Fitting a nanobody to the surface of NrdH-redoxin

The site on NrdH-redoxin from Clostridium poses a problem of mixed chemistry. A helix sets greasy leucines among charged side chains, while the neighboring loops offer polar groups and exposed backbone. A binder has to cover the nonpolar parts without stranding charges or hydrogen-bonding groups away from water. All structures and binding effects described here are computed predictions and should not be taken for laboratory results.

The target sequence is: MVKVYSTPTCPWCVKAKSYLKSQNIEFEDLNVQEDLKAREEMLNLSKQSGVPVINVDGNIVVGFDKPAIDNLLLNK

The starting nanobody is: QVQLQESGGGLVQAGGSLRLSCVASGRTISDYEMVWFRQAPGKERKFVAAIYRERILYAESVKGRFTISRDNAKNTVHLQMNSLKPEDTAVYYCHSLDFGSQVQYWGKGTQVTVSS

This is the structural model for those sequences.
């Protein structure tokens, strides 16, 4: 399960989601500006407040770190 | 550039109260999200409370005991901590986020020690 914690106006969030879509990776899109439970979850998991945060089966990637994402998702 | 300075930490007995303050300098933080994190010895940093405009969040472990507030005129955020428990012992960090730029700032932390 891949979860993306994002906001609508975040340019790096848009890039991260577009990348995942281009790789045919399904993900749950969590809007942490409106979904307070998702915001709390993100703050606890990532230990900081910035977006995007990408959770790949419990592995937390802060920011659109393409090499980290590729290692977690494309080497499976 | 924003600089964050925490104060109000110290030693308190279980059941007691402390009020933390975080004063920001450099820029007005009225439209930033302000967050308190804490880190107990040997543990990972954890979320405590956040405030952004009228939106307030609390970690489940502090709900009903802690209250976050903001004084925009003084560029300050407070964390009122009541009914303190030994488990609340940690370094408390003030943190800010500019939602627009995603730039984050951290204070240096203030030690809170709750004795049983």
């Amino acid at each position: 399960m891949v979860k993306v914690y994002s906001t609508p106006t975040c340019p790096w969030c848009v890039k991260a989601k577009s990348y995942l879509k281009s790789q045919n990776i399904e993900f749950e899109d969590l809007n942490v500006q409106e979904d307070l439970k998702a915001r709390e979850e993100m703050l606890n998991l990532s230990k900081q407040s910035g977006v995007p945060v990408i959770n790949v089966d419990g592995n937390i990637v802060v920011g659109f770190d393409k090499p980290a994402i590729d290692n977690l998702l494309l080497n499976k | 550039q924003v600089q964050l300075q925490e104060s109000g930490g110290g030693l308190v007995q279980a059941g007691g109260s402390l009020r933390l303050s975080c004063v920001a300098s450099g820029r007005t933080i009225s439209d930033y999200e302000m967050v308190w994190f804490r880190q107990a010895p040997g543990k990972e940093r954890k979320f405590v409370a956040a405030i952004y405009r009228e939106r307030i969040l609390y970690a489940e472990s502090v709900k009903g005991r802690f209250t976050i507030s903001r004084d925009n005129a003084k560029n300050t955020v407070h964390l009122q901590m009541n009914s303190l428990k030994p488990e609340d012992t940690a370094v408390y960090y003030c943190h800010s986020l500019d939602f627009g730029s995603q730039v984050q700032y951290w204070g240096k932390g203030t030690q809170v020690t709750v004795s049983s």

Residues are numbered sequentially along each chain, without an antibody numbering scheme. Every swap is made in the nanobody, and each candidate is compared with the template, the best design up to that point.

The first candidate carries p.Ala50Ile in CDR2, where alanine only grazes target Leu43. It is expected to be a weaker binder, and no reliable bound arrangement emerges. Isoleucine branches close to the backbone, which may be awkward here, but there are no contacts to confirm this.

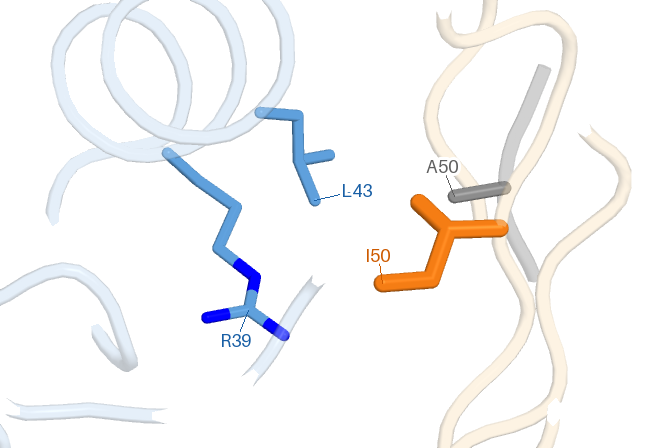
The p.Ala50Ile swap beside target Arg39 and Leu43, with the old side chain in gray, the new one in orange and target residues in blue. Only one of the repeated predictions is pictured each time, with dashes for its possible hydrogen bonds; only those that persist from model to model count as bonds in the text.

The next candidate combines p.Leu97Asp and p.Phe99Leu in CDR3. Leu97 rests on target Ser49, and Phe99 on target Thr7 and Arg39. The pair is predicted to be harmless. Asp97 lies against target Gly50 and hydrogen-bonds to its backbone, while Leu99 finds no lasting partner and the nanobody's Gln102 loses a backbone hydrogen bond. New and lost contacts may roughly cancel, and the template stays.

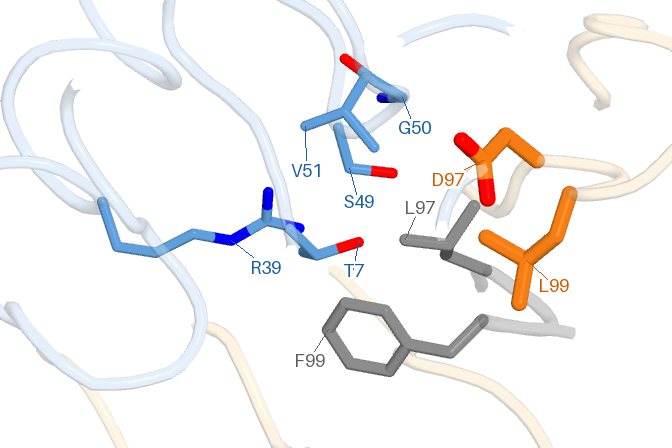
The p.Leu97Asp and p.Phe99Leu swaps with target Thr7, Arg39, Ser49, Gly50 and Val51.

Another pairing is p.Leu57Arg with p.Gln102Phe. Leu57, in CDR2, lies against target Leu36 and Arg39; Gln102, in CDR3, touches target Val51 and hydrogen-bonds to its backbone. The result is a predicted loss, with no dependable placement on the target. Phenylalanine cannot make that side-chain hydrogen bond, a plausible cost, though the two swaps are not separated here.

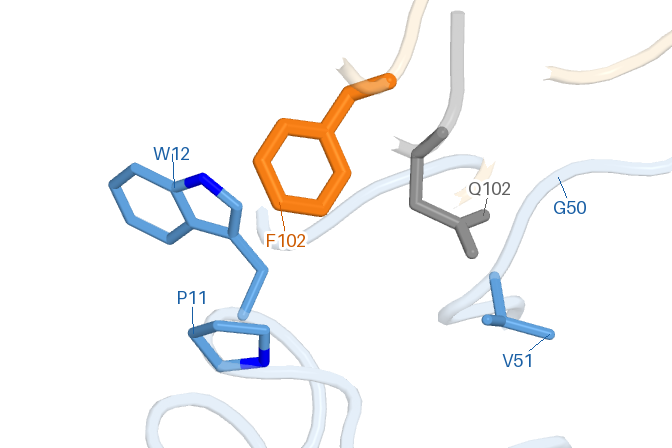
The p.Gln102Phe swap, laid onto the earlier design's pose, near target Pro11, Trp12, Gly50 and Val51.

In CDR1, Glu33 forms a salt bridge with target Arg39, and in CDR3, Gln104 hydrogen-bonds to target Gln48. The candidate with p.Glu33Arg and p.Gln104Leu is expected to be a much weaker binder. Its position on the target is uncertain. Arginine facing arginine probably brings repulsion, and leucine removes a polar partner; either or both could be responsible.

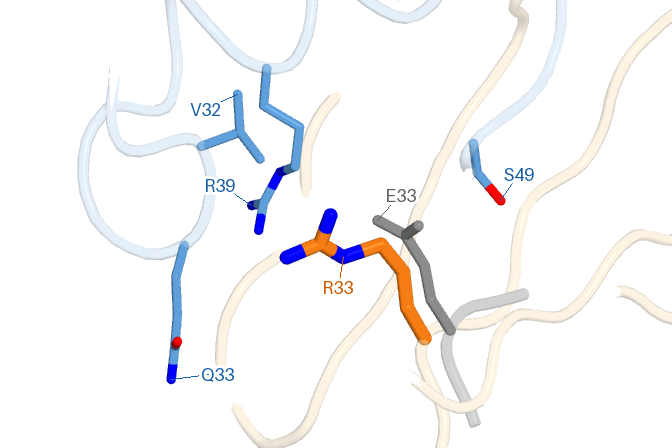
The p.Glu33Arg swap with target Val32, Gln33, Arg39 and Ser49.

The swaps p.Arg55Phe and p.Gln102Val come next. Arg55, in CDR2, leans on target Leu36 and hydrogen-bonds to the backbone of target Gln33, while Gln102 engages target Val51. Together they are predicted to be very harmful, and no convincing complex forms in the model. Both replace a flexible polar side chain with a nonpolar one, which may suit these stretches of exposed backbone poorly.

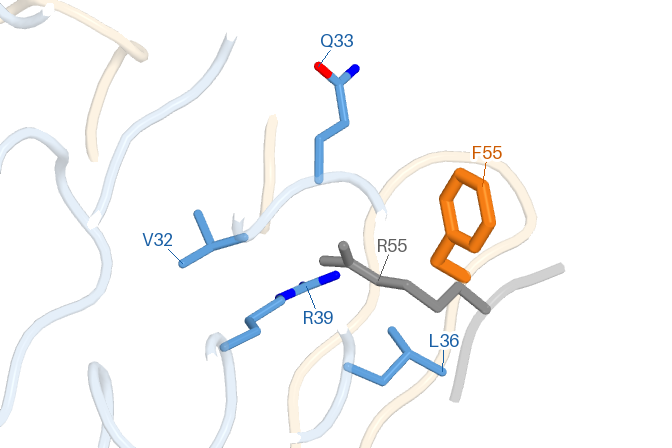
The p.Arg55Phe swap near target Val32, Gln33, Leu36 and Arg39.

With p.Ala50Ser, attention returns to the alanine that brushes target Leu43. Predicted binding is essentially unchanged. Serine makes the same faint contact, so its hydroxyl seems to be accommodated without adding anything.

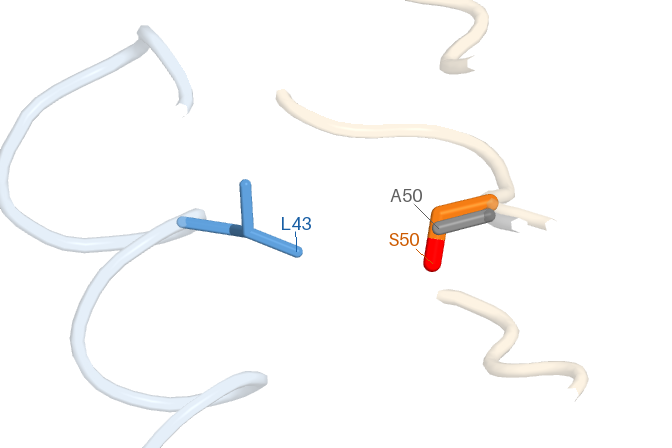
The p.Ala50Ser swap beside target Leu43.

The swap p.Ala50Tyr puts an aromatic ring in place of the same lightly engaged alanine. It is predicted to be harmless, and the template is retained. Tyr50 reaches target Arg39 and Leu43, yet the added contact brings no clear benefit. Since so large a residue fits, isoleucine's difficulty is more likely shape than size.

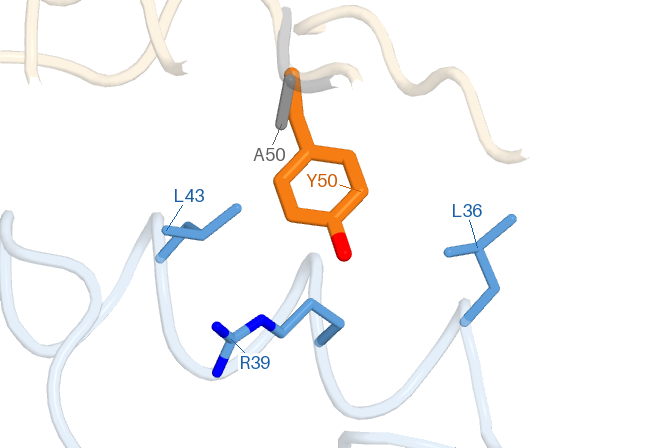
The p.Ala50Tyr swap with target Leu36, Arg39 and Leu43.

Within CDR3, p.Leu97Phe and p.Gln102Asn alter the residues that meet target Ser49 and Val51, respectively. This gives a large predicted gain, and the candidate becomes the template. Phe97 spreads across target Arg39, Ser49 and Gly50, while the shorter Asn102 keeps both the contact with target Val51 and the hydrogen bond to its backbone. A broad ring beside a preserved amide plausibly fits this loop better, but the credit belongs to the pair.

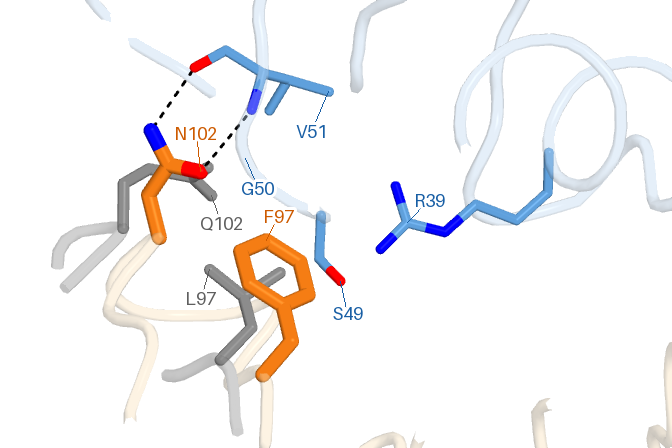
The p.Leu97Phe and p.Gln102Asn swaps with target Arg39, Ser49, Gly50 and Val51.

The candidate with p.Tyr52Pro changes a CDR2 residue that just skims target Gln33. A much weaker binder is expected. Pro52 makes no persistent contact, and the nanobody's Phe97 comes away from target Arg39 and Ser49. Proline restricts the backbone and lacks an amide hydrogen, so it may distort the loop and shift the wider interface.

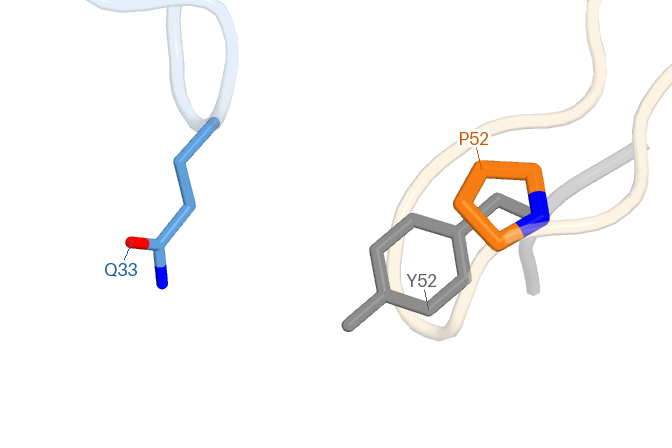
The p.Tyr52Pro swap near target Gln33.

At the base of CDR3, p.His95Asn replaces a histidine that hydrogen-bonds to target Ser49. The swap is predicted to be helpful and joins the template. Asn95 keeps the bond, and the nanobody's Phe99 leaves target Thr7. A smaller polar group may fit more comfortably, though the contacts do not explain the gain.

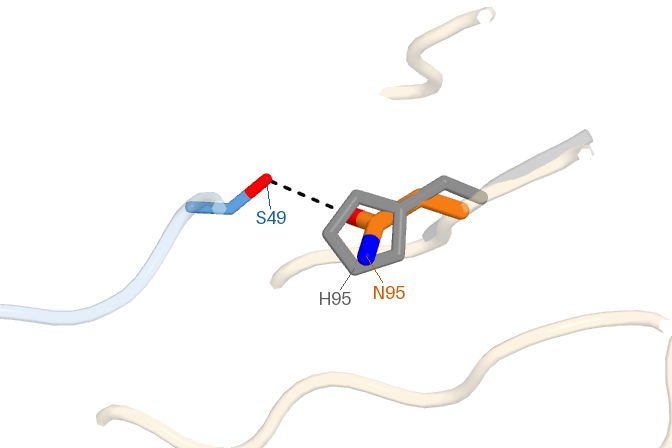
The p.His95Asn swap beside target Ser49.

The swap p.Arg55Glu reverses the charge of the residue touching target Leu36 and the backbone of target Gln33. A predicted loss follows. Glu55 still meets the leucine but gives up the hydrogen bond. Its negative charge may also be unwelcome near target Glu34.

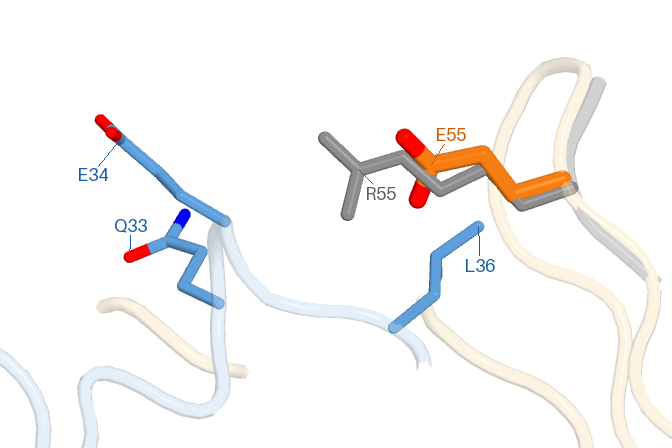
The p.Arg55Glu swap with target Gln33, Glu34 and Leu36.

In p.Ser101Thr, a methyl group is added to a CDR3 residue with no regular partner on the target. The predicted effect is neutral, and the swap is not kept. Thr101 is equally uninvolved, so this position probably lies outside the contact surface.

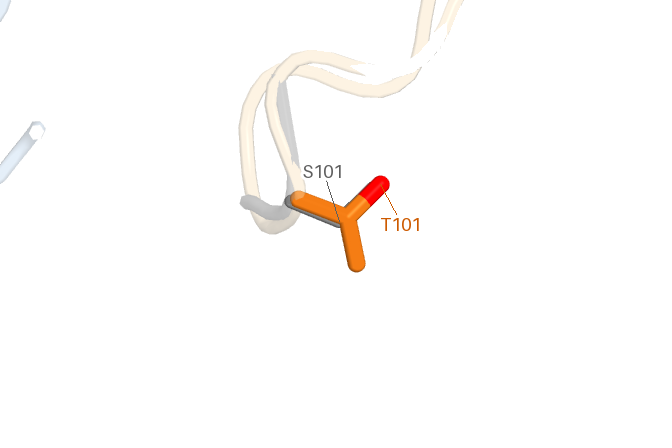
The p.Ser101Thr swap, with no target residue close enough to be drawn.

Now p.Leu57Arg appears alone, replacing a leucine that in this template touches target Leu36, Arg39 and Glu40. It is predicted to be harmless but is not adopted. Arg57 keeps contact with target Leu36 and forms a salt bridge with target Glu40, while leaving target Arg39. The cost of taking charges out of water may offset the new pairing. This points toward p.Gln102Phe as the problem in the earlier pair, although the template has since changed.

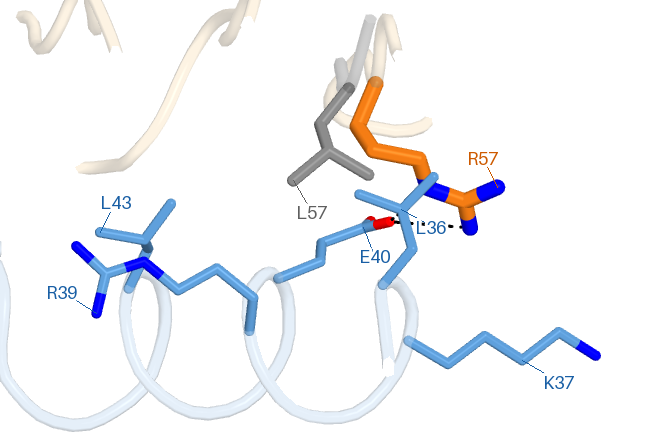
The p.Leu57Arg swap among target Leu36, Lys37, Arg39, Glu40 and Leu43.

With p.Arg55Lys, the residue contacting target Leu36 and the backbone of target Gln33 stays positive. The candidate is expected to bind about as well as the template, which remains in place. Lys55 touches the leucine but, like glutamate, lacks the hydrogen bond. The comparison suggests that charge matters more here than that bond.

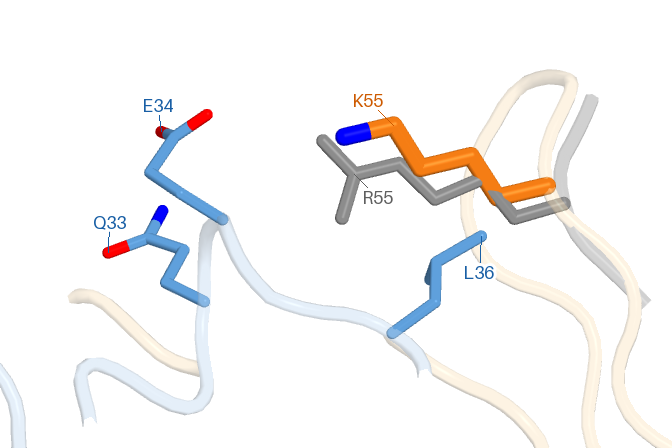
The p.Arg55Lys swap with target Gln33, Glu34 and Leu36.

The swap p.Glu33Leu removes the nanobody's salt bridge to target Arg39. This candidate is expected to be a stronger binder and becomes the template. Leu33 lies against the arginine, from which the nanobody's Phe97 and Phe99 withdraw. The nanobody's Val35 now meets target Leu43, and its Tyr52 hydrogen-bonds to target Gln33 as its Arg55 lets go of that residue. Arginine has a hydrocarbon stem, and covering it may be worth more than pairing the charge with a partly buried glutamate.

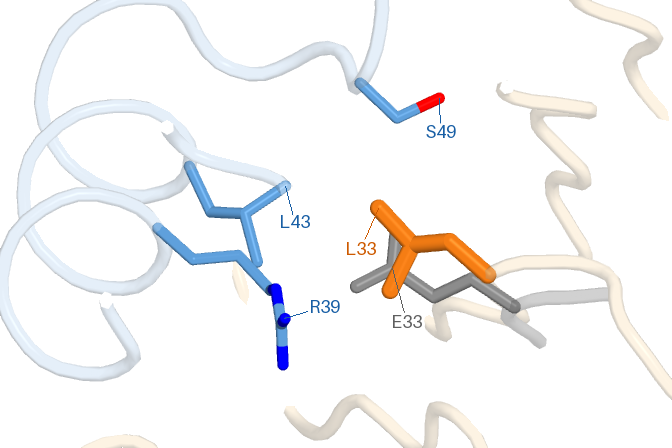
The p.Glu33Leu swap with target Arg39, Leu43 and Ser49.

In CDR3, p.Ser96Leu enlarges a residue that has only glancing contact with target Ser49. It is predicted to be harmful and is dropped. Leu96 has no consistent target contact; it might disturb the loop, but the contacts leave the loss unexplained.

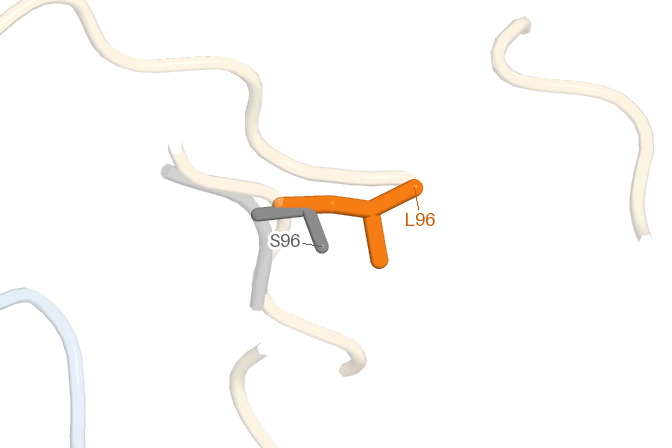
The p.Ser96Leu swap, with no target residue near enough to be shown.

The best design overall carries p.Glu33Leu, p.His95Asn, p.Leu97Phe and p.Gln102Asn. It is expected to be a much stronger binder than the starting nanobody, and its interface is modelled with confidence.

Its sequence is: QVQLQESGGGLVQAGGSLRLSCVASGRTISDYLMVWFRQAPGKERKFVAAIYRERILYAESVKGRFTISRDNAKNTVHLQMNSLKPEDTAVYYCNSFDFGSNVQYWGKGTQVTVSS

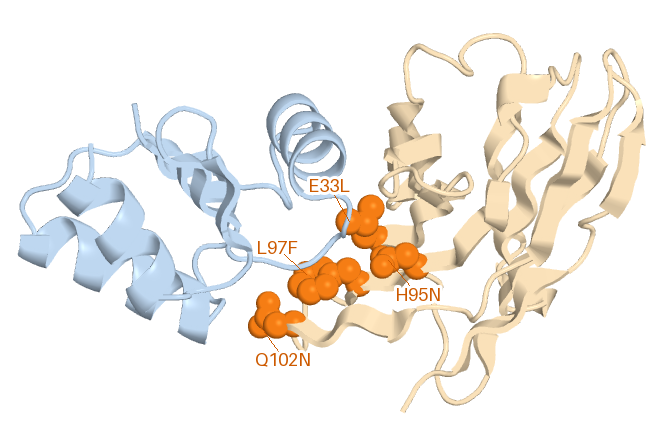
The final complex, with the target in pale blue, the nanobody in pale orange and the side chains that differ from the start as orange spheres.

Along the target's helix, the predictions favor nonpolar cover: nanobody Leu33 on Arg39, Val35 and Phe47 on Leu43, and Leu57 across Leu36, Arg39 and Glu40. Nanobody position 55 does best with a positive side chain, and Tyr52 supplies a ring and a hydrogen bond at target Gln33. Unchanged framework residues hold target Lys47, Glu44 through a salt bridge and Arg45 through the backbone, while Phe37 covers target Lys47 and Gln48.

On the target loop from Gln48 to Val51, the predictions favor an aromatic ring at nanobody position 97 amid amides. Nanobody Asn95 and Gln104 hydrogen-bond to target Ser49, and Asn102, favored together with Phe97, ends up against target Cys10. In the nanobody, the predictions argue against isoleucine at 50, proline at 52, glutamate at 55 and leucine at 96. Arginine at 33, phenylalanine at 55 and nonpolar residues at 102 or 104 are also suspect, although each was tested only in combination.